The target is the tail terminator from Actinomycetes, possibly a single domain of it: MNLAAVMDEVGSKLEKVPGLRVRAYNADSVAPPAAIVLLPEEITYDETYARGSDSMTLIVDVLVGKASDRASRTTLAEYADGSGVKSIKRTVDNSDSNRYRSCDTVTVRKCEFPVASMGGIEYLMASFHVDITGPGA

The starting binder is a nanobody, numbered sequentially along its chain: EVQLVESGGGLVQAGESLRLSCAASGSTAPIITMGWYRQPPGKQREGVAAIYSFGLIRYAESVKGRFAISKANAKNTVYLQMNSLRPEDTAVYYCKVYTEESAYWGQGTQVTVSS

Predicted starting complex, target first:
């Protein structure tokens, strides 16, 4: 499984979300609303059989907007919803109509709401845990 | 190759404070994120706090208002100020640094909070 290709492909799916900017983990700056695709903490390699597979969990942090902005709360809810045009899970999960070329399965397993701030100002953030499987070496 | 030196752990009583530090050296690639994770006894490692190079800070909800992350850019050093410590904060605390090329973990420092 090619990590860079998988991260790029997840990013390309996220670019379909209306109004959402997509940034790689190494971006110099971020203007909300933005998704930041982070490196996984580790990749799990299965022992090789005829069809061995790799797995990993990617973290996608979605910085929504200032906590004081009423629109930020609405947008956070739309991103965190399991359905709808702004749903991160709907947009990222693989399916017959949303296939990946770089891996086999992609499932948003968990959404967390860490406390976020920048320049002393509180922001709303959703953090998505994306479970990914793909062919091994 | 990035080397991480952690310090500041120890044994304290509930309600007391500790300050952890982690100095990163040897990096030829820009540092993107510096942060802290912890592994409580018998549990999986969990994120505690992180600071991005562009100034975004994030905290786990469980430490909001009690912990504060900061960094000294000139020293490539990240700090975690831990106030109002609880027995549930007992864990091995790990520094983690992301560069443009890779992620690096510290060796960990034990924090034990007795009741």
């Amino acid at each position: 499984m090619n990590l860079a290709a998988v991260m790029d492909e997840v990013g390309s799916k996220l670019e379909k979300v209306p109004g959402l900017r997509v940034r790689a983990y190494n971006a110099d700056s971020v203007a909300p609303p933005a998704a930041i695709v982070l490196l996984p903490e580790e990749i799990t390699y299965d022992e090789t059989y005829a069809r061995g597979s790799d797995s990993m969990t990617l973290i996608v942090d979605v910085l929504v907007g200032k906590a004081s902005d009423r629109a930020s709360r609405t947008t956070l809810a739309e991103y965190a919803d399991g359905s709808g045009v702004k749903s991160i899970k709907r947009t990222v999960d693989n399916s017959d109509s949303n296939r990946y070329r770089s891996c086999d399965t992609v499932t948003v397993r968990k959404c967390e709401f860490p406390v976020a701030s920048m320049g002393g100002i509180e922001y709303l953030m959703a953090s998505f845990h994306v479970d990914i499987t793909g062919p091994g070496a | 190759e990035v080397q991480l030196v952690e310090s500041g752990g120890g044994l304290v009583q509930a309600g007391e404070s500790l300050r952890l530090s982690c100095a990163a050296s040897g990096s030829t690639a820009p540092i993107i994120t510096m942060g802290w994770y912890r592994q409580p006894p018998g549990k999986q490692r969990e994120g505690v706090a992180a600071i991005y190079s562009f100034g975004l800070i994030r905290y786990a909800e469980s430490v909001k208002g009690r912990f504060a992350i900061s960094k000294a850019n000139a020293k490539n050093t990240v700090y975690l100020q831990m106030n109002s410590l609880r027995p549930e904060d007992t864990a091995v605390y790990y520094c983690k640094v992301y560069t443009e090329e890779s992620a690096y973990w510290g060796q960990g420092t034990q924090v034990t909070v007795s009741s």

All structures and binding outcomes here are computer predictions, not measurements.

The first design carries Ile32→Val in the binder's CDR1, and predicted affinity is essentially unchanged. Valine lies against target Tyr25 and Asn26 just as isoleucine does, so the extra carbon appears dispensable. The starting sequence remains the parent.

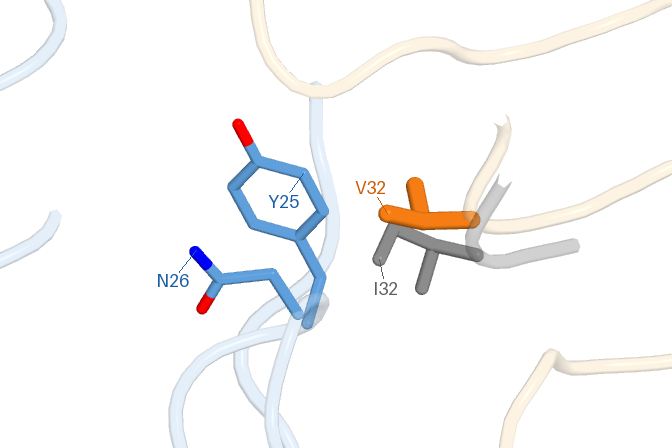
Ile32→Val beside target Tyr25 and Asn26, with the old side chain gray, the new one orange and target residues blue. The close-ups each come from a single predicted structure, whose polar contacts are dashed; only those that persist from model to model count as bonds in the text.

Phe54→Tyr with Gly55→Pro, both in CDR2, gives a predicted loss. In the parent, Phe54 rests on target Ser29 and Val30, while Gly55 grazes Ser117, Met118 and Gly119. The mutant cannot be placed reliably. The added hydroxyl may be hard to accommodate, or proline may restrict a loop that needs glycine's flexibility.

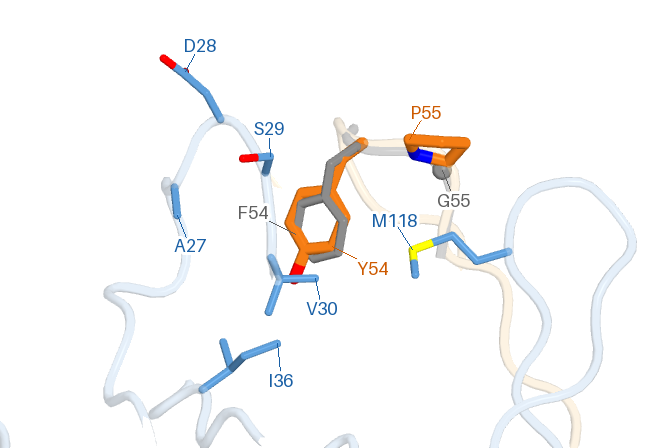
Phe54→Tyr and Gly55→Pro near target Ala27 to Val30, Ile36 and Met118.

Tyr52→Glu with Gly55→Ile is expected to hurt badly. The parent's Tyr52 contacts target Leu38 and hydrogen-bonds to Asp61. The new binding mode is uncertain, but glutamate would remove the ring and bring a negative charge toward that aspartate. Isoleucine may also crowd the space that glycine leaves open.

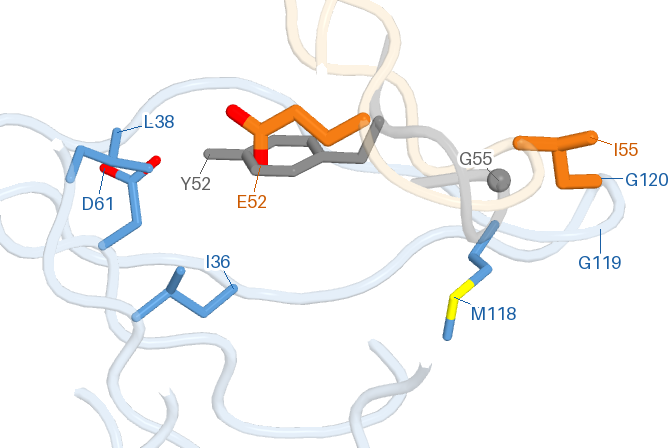
Tyr52→Glu and Gly55→Ile overlaid on the parent's pose, with target Ile36, Leu38, Asp61 and Met118 to Gly120.

With Arg58→His in CDR2, predicted affinity increases. Arginine forms a salt bridge with target Asp61 and contacts Pro114. Histidine gives up the bridge but sits against Pro114, Ala116 and Met125, suggesting that a compact ring suits this nonpolar patch better than a long, charged chain. Elsewhere, binder Phe54 gains target Tyr25 and Ile36, while the binder's Ile32, Leu56 and Glu100 lose contacts with Asn26, Met125 and Tyr25, respectively. This design becomes the parent.

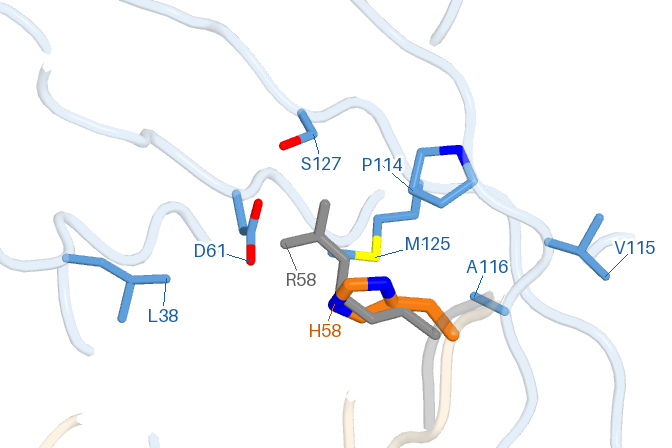
Arg58→His among target Leu38, Asp61, Pro114 to Ala116, Met125 and Ser127.

Combining Tyr59→Thr in CDR2 with Tyr98→Trp in CDR3 yields a predicted gain. Residue 59 keeps its backbone hydrogen bond with target Val115. Trp98, like the tyrosine, lies on target Leu38 and Leu39 and hydrogen-bonds to the Leu39 backbone. The larger ring may cover these leucines more fully, but the contact partners are unchanged and neither mutation can be credited alone. Both are carried forward.

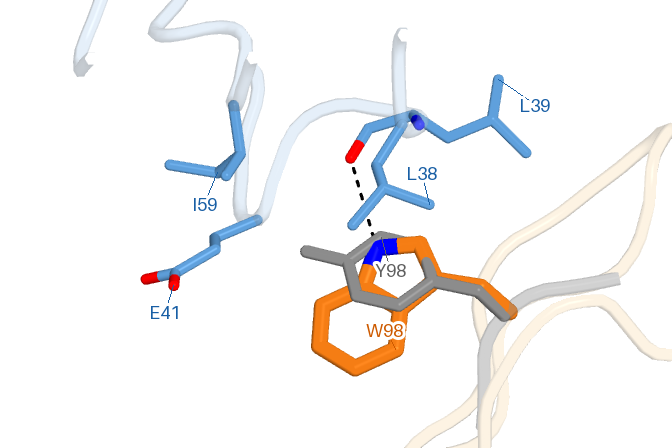
Tyr98→Trp beside target Leu38, Leu39, Glu41 and Ile59.

A large predicted loss follows Ile32→Tyr with Ser102→Met. Ile32 now only brushes target Tyr25, Ile36 and Leu38, whereas tyrosine settles against Tyr25 and Asn26. Position 102 in CDR3 stays marginal to target Leu39. Although binder Tyr52, Leu56 and Thr99 gain contacts, Phe54 loses target Tyr25, and Trp98 loses both Leu38 and its hydrogen bond to Leu39. The added bulk may shift the binder away from more valuable interactions.

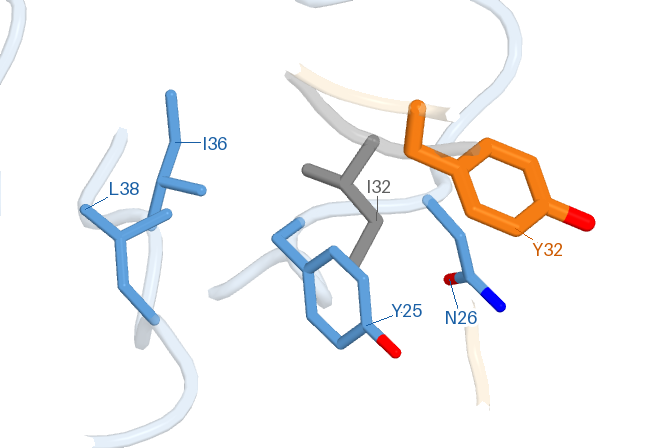
Ile32→Tyr near target Tyr25, Asn26, Ile36 and Leu38.

Ser53→Asn in CDR2 together with Lys96→Asn in CDR3 is expected to hurt. Either residue at position 53 only skims target Tyr25 to Ala27. Lys96 lightly touches target Pro40 and Glu41, and the shorter asparagine makes no lasting contact. Removing a positive charge near Glu41 could contribute, though such weak contacts offer little explanation.

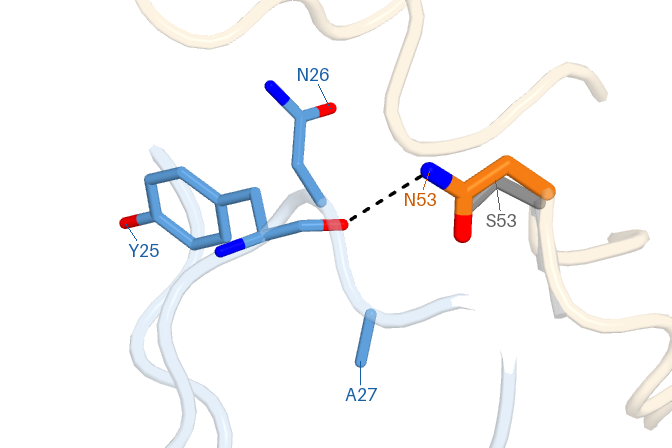
Ser53→Asn next to target Tyr25, Asn26 and Ala27.

Predicted affinity decreases sharply with His58→Asp and Trp98→Arg, and no dependable pose emerges. Both mutations put a charge where a ring meets nonpolar target residues: Pro114, Ala116 and Met125 for His58, and Leu38 and Leu39 for Trp98. Asp58 may also be repelled by target Asp61.

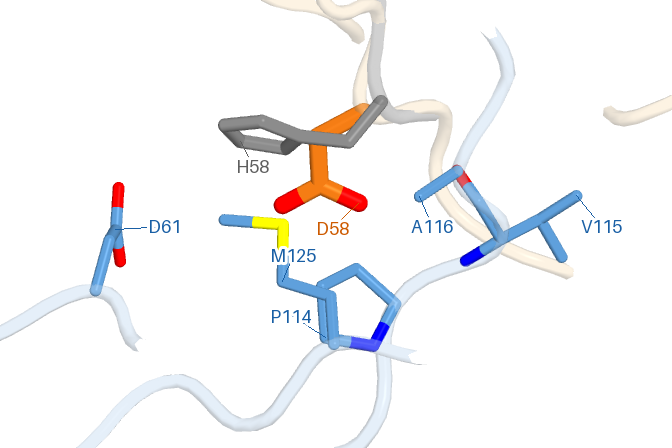
His58→Asp overlaid on the parent's pose, with target Asp61, Pro114 to Ala116 and Met125.

Phe54→Ala with Glu101→Ser produces a large predicted loss. In this parent, Phe54 nestles among target Tyr25, Asp28, Ser29, Val30, Ile36 and Met118, while Glu101 in CDR3 scarcely reaches Leu39. The mutant's placement is unresolved. Removal of the ring is the likelier cause, since a methyl group cannot fill that space.

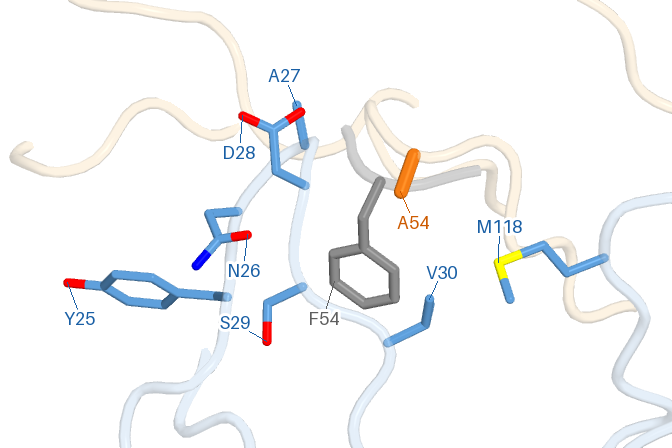
Phe54→Ala with target Tyr25 to Val30 and Met118.

The pair Ile57→Met in CDR2 and Glu100→Asp in CDR3 lowers predicted affinity. Residue 57 retains its backbone hydrogen bond with target Ser117, and the faint contact at position 100 moves from target Leu39 to Tyr25 and Asn26. Binder Ile32 gains Asn26 and Tyr52 gains Leu38. However, Phe54 loses target Tyr25, and Trp98 loses Leu38 and its hydrogen bond to Leu39. The same losses accompany Ile32→Tyr with Ser102→Met, which suggests that these aromatic contacts matter.

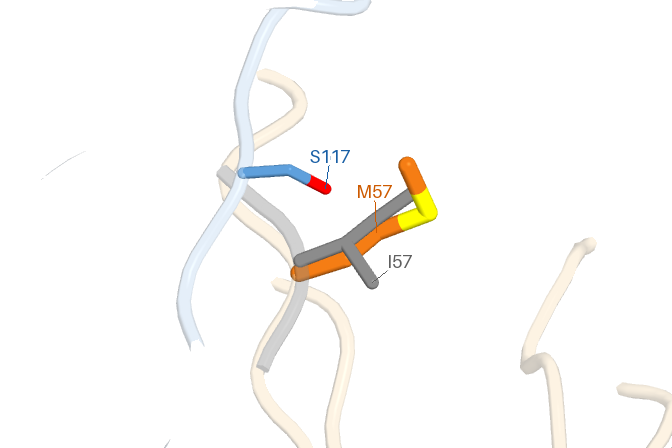
Ile57→Met beside target Ser117.

Phe54→Asn with the reversion Thr59→Tyr is expected to hurt greatly, and the binder has no well-defined position. Tyr59 makes the same backbone bond to target Val115 as threonine in earlier designs. Suspicion therefore falls mainly on asparagine, which is too small and polar to replace the ring against target Val30, Ile36 and Met118.

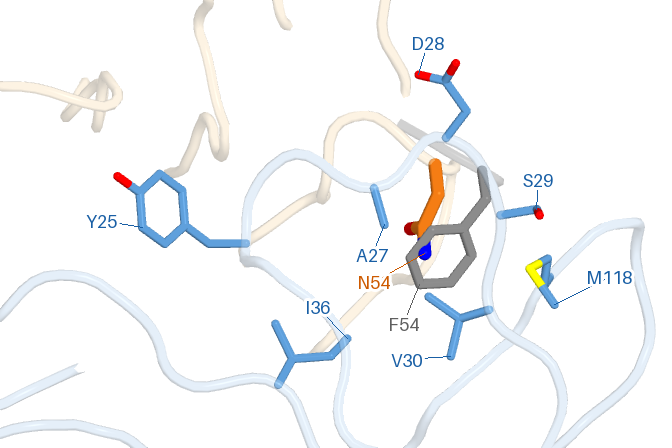
Phe54→Asn among target Tyr25, Ala27 to Val30, Ile36 and Met118.

For Leu56→Phe with Thr59→Leu, both in CDR2, the predicted loss is large. Leu56 fits against target Leu63, Ser117 and Met118, and a rigid, larger ring may not. Leucine at 59 could in principle keep the backbone bond to target Val115, but without a trustworthy pose the cause stays open.

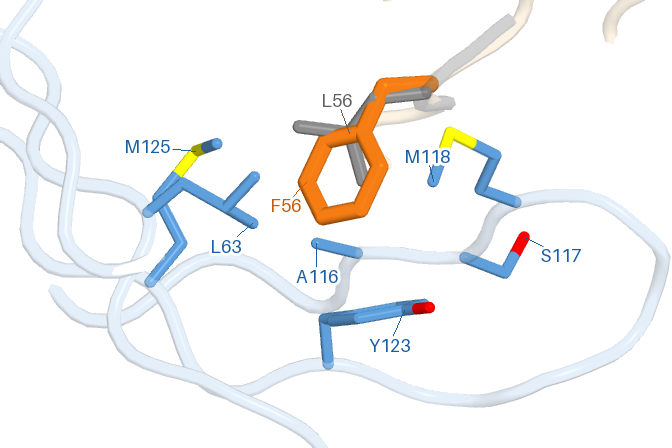
Leu56→Phe near target Leu63, Ala116 to Met118, Tyr123 and Met125.

Tyr52→Met with Phe54→Trp decreases predicted affinity steeply and leaves the binding mode unclear. The parent's Tyr52 contacts target Ile36 and Asp61, giving the latter a hydrogen bond that methionine cannot supply. Tryptophan stays aromatic but may be too large for the site around target Val30 and Met118.

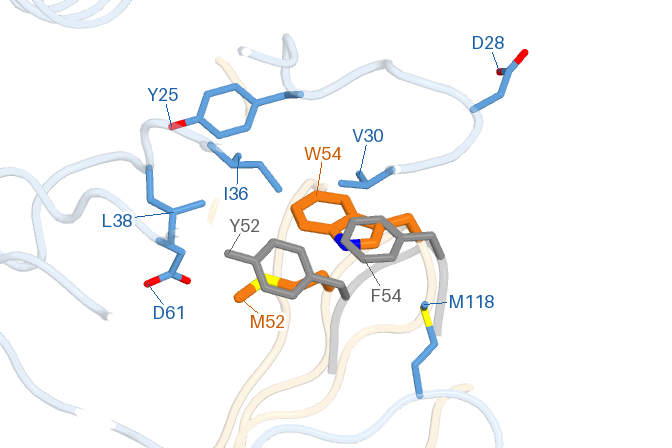
Phe54→Trp and Tyr52→Met with target Tyr25, Asp28, Val30, Ile36, Leu38, Asp61 and Met118.

Ile32→Thr with Ser102→His brings a large predicted loss, with no reliable placement of the binder. Both original residues are peripheral, Ile32 near target Tyr25, Ile36 and Leu38, and Ser102 near Leu39, so their contacts do not account for the result. Given the earlier tolerance of valine, position 32 may prefer a modest nonpolar side chain, or position 102 may need to stay small.

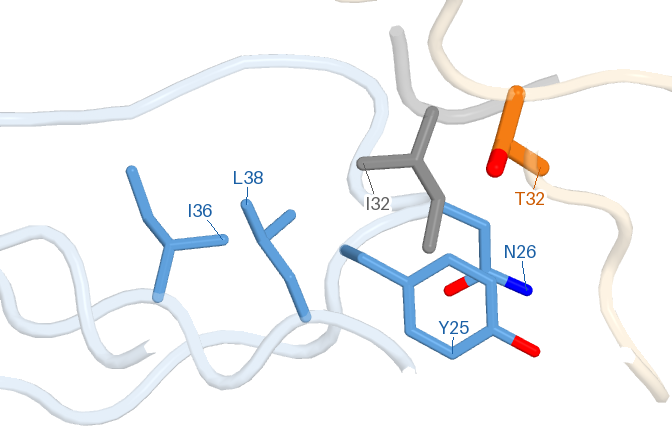
Ile32→Thr near target Tyr25, Asn26, Ile36 and Leu38.

Ile57→Glu in CDR2 with Thr99→Glu in CDR3 gives a large predicted gain. Glu57 keeps the backbone hydrogen bond with target Ser117, and Glu99 touches Leu39 as faintly as threonine does. Binder Tyr37 loses its hydrogen bond to target Glu41. These contacts do not explain the gain, and neither glutamate is tested alone. Both are kept.

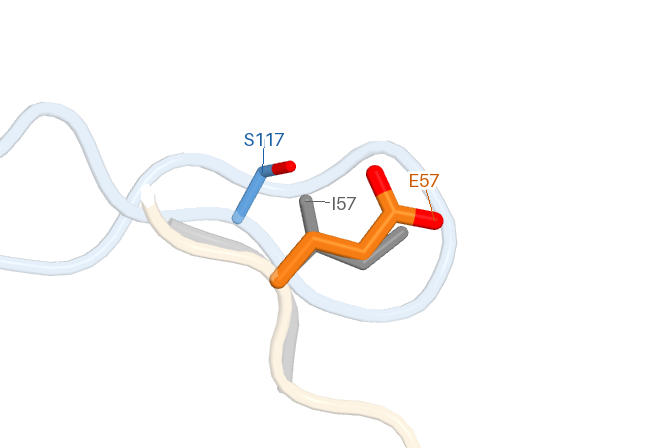
Ile57→Glu beside target Ser117.

This design is the best overall, with a confidently modelled interface and a large predicted gain over the start. It carries Ile57→Glu, Arg58→His, Tyr59→Thr, Tyr98→Trp and Thr99→Glu: EVQLVESGGGLVQAGESLRLSCAASGSTAPIITMGWYRQPPGKQREGVAAIYSFGLEHTAESVKGRFAISKANAKNTVYLQMNSLRPEDTAVYYCKVWEEESAYWGQGTQVTVSS

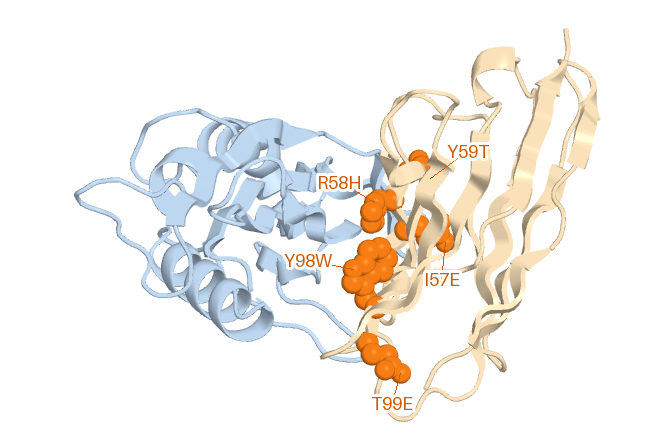
The final complex, with the target pale blue, the binder pale orange and side chains that differ from the start as orange spheres.

Against this target, the predictions favor a closely fitted CDR2. That means phenylalanine at binder position 54 among target Tyr25, Val30, Ile36 and Met118, tyrosine at 52 bonding to Asp61, leucine at 56 against Leu63 and Met118, and histidine at 58 on Pro114, Ala116 and Met125. Binder positions 57 and 59 bond through their backbones to target Ser117 and Val115, with glutamate and threonine the favored side chains. In CDR3, the predictions favor tryptophan at 98 over target Leu38 and Leu39, alongside glutamate at 99. Binder Lys96 bonds to the target's Pro40 backbone, and framework Tyr37 and Trp105 meet Glu41.

The predictions disfavor replacing Tyr52, Phe54 or Gly55, enlarging residues 32, 56 or 102, and placing aspartate at 58 or arginine at 98. These cautions come from paired mutations, so the share of each position remains an inference.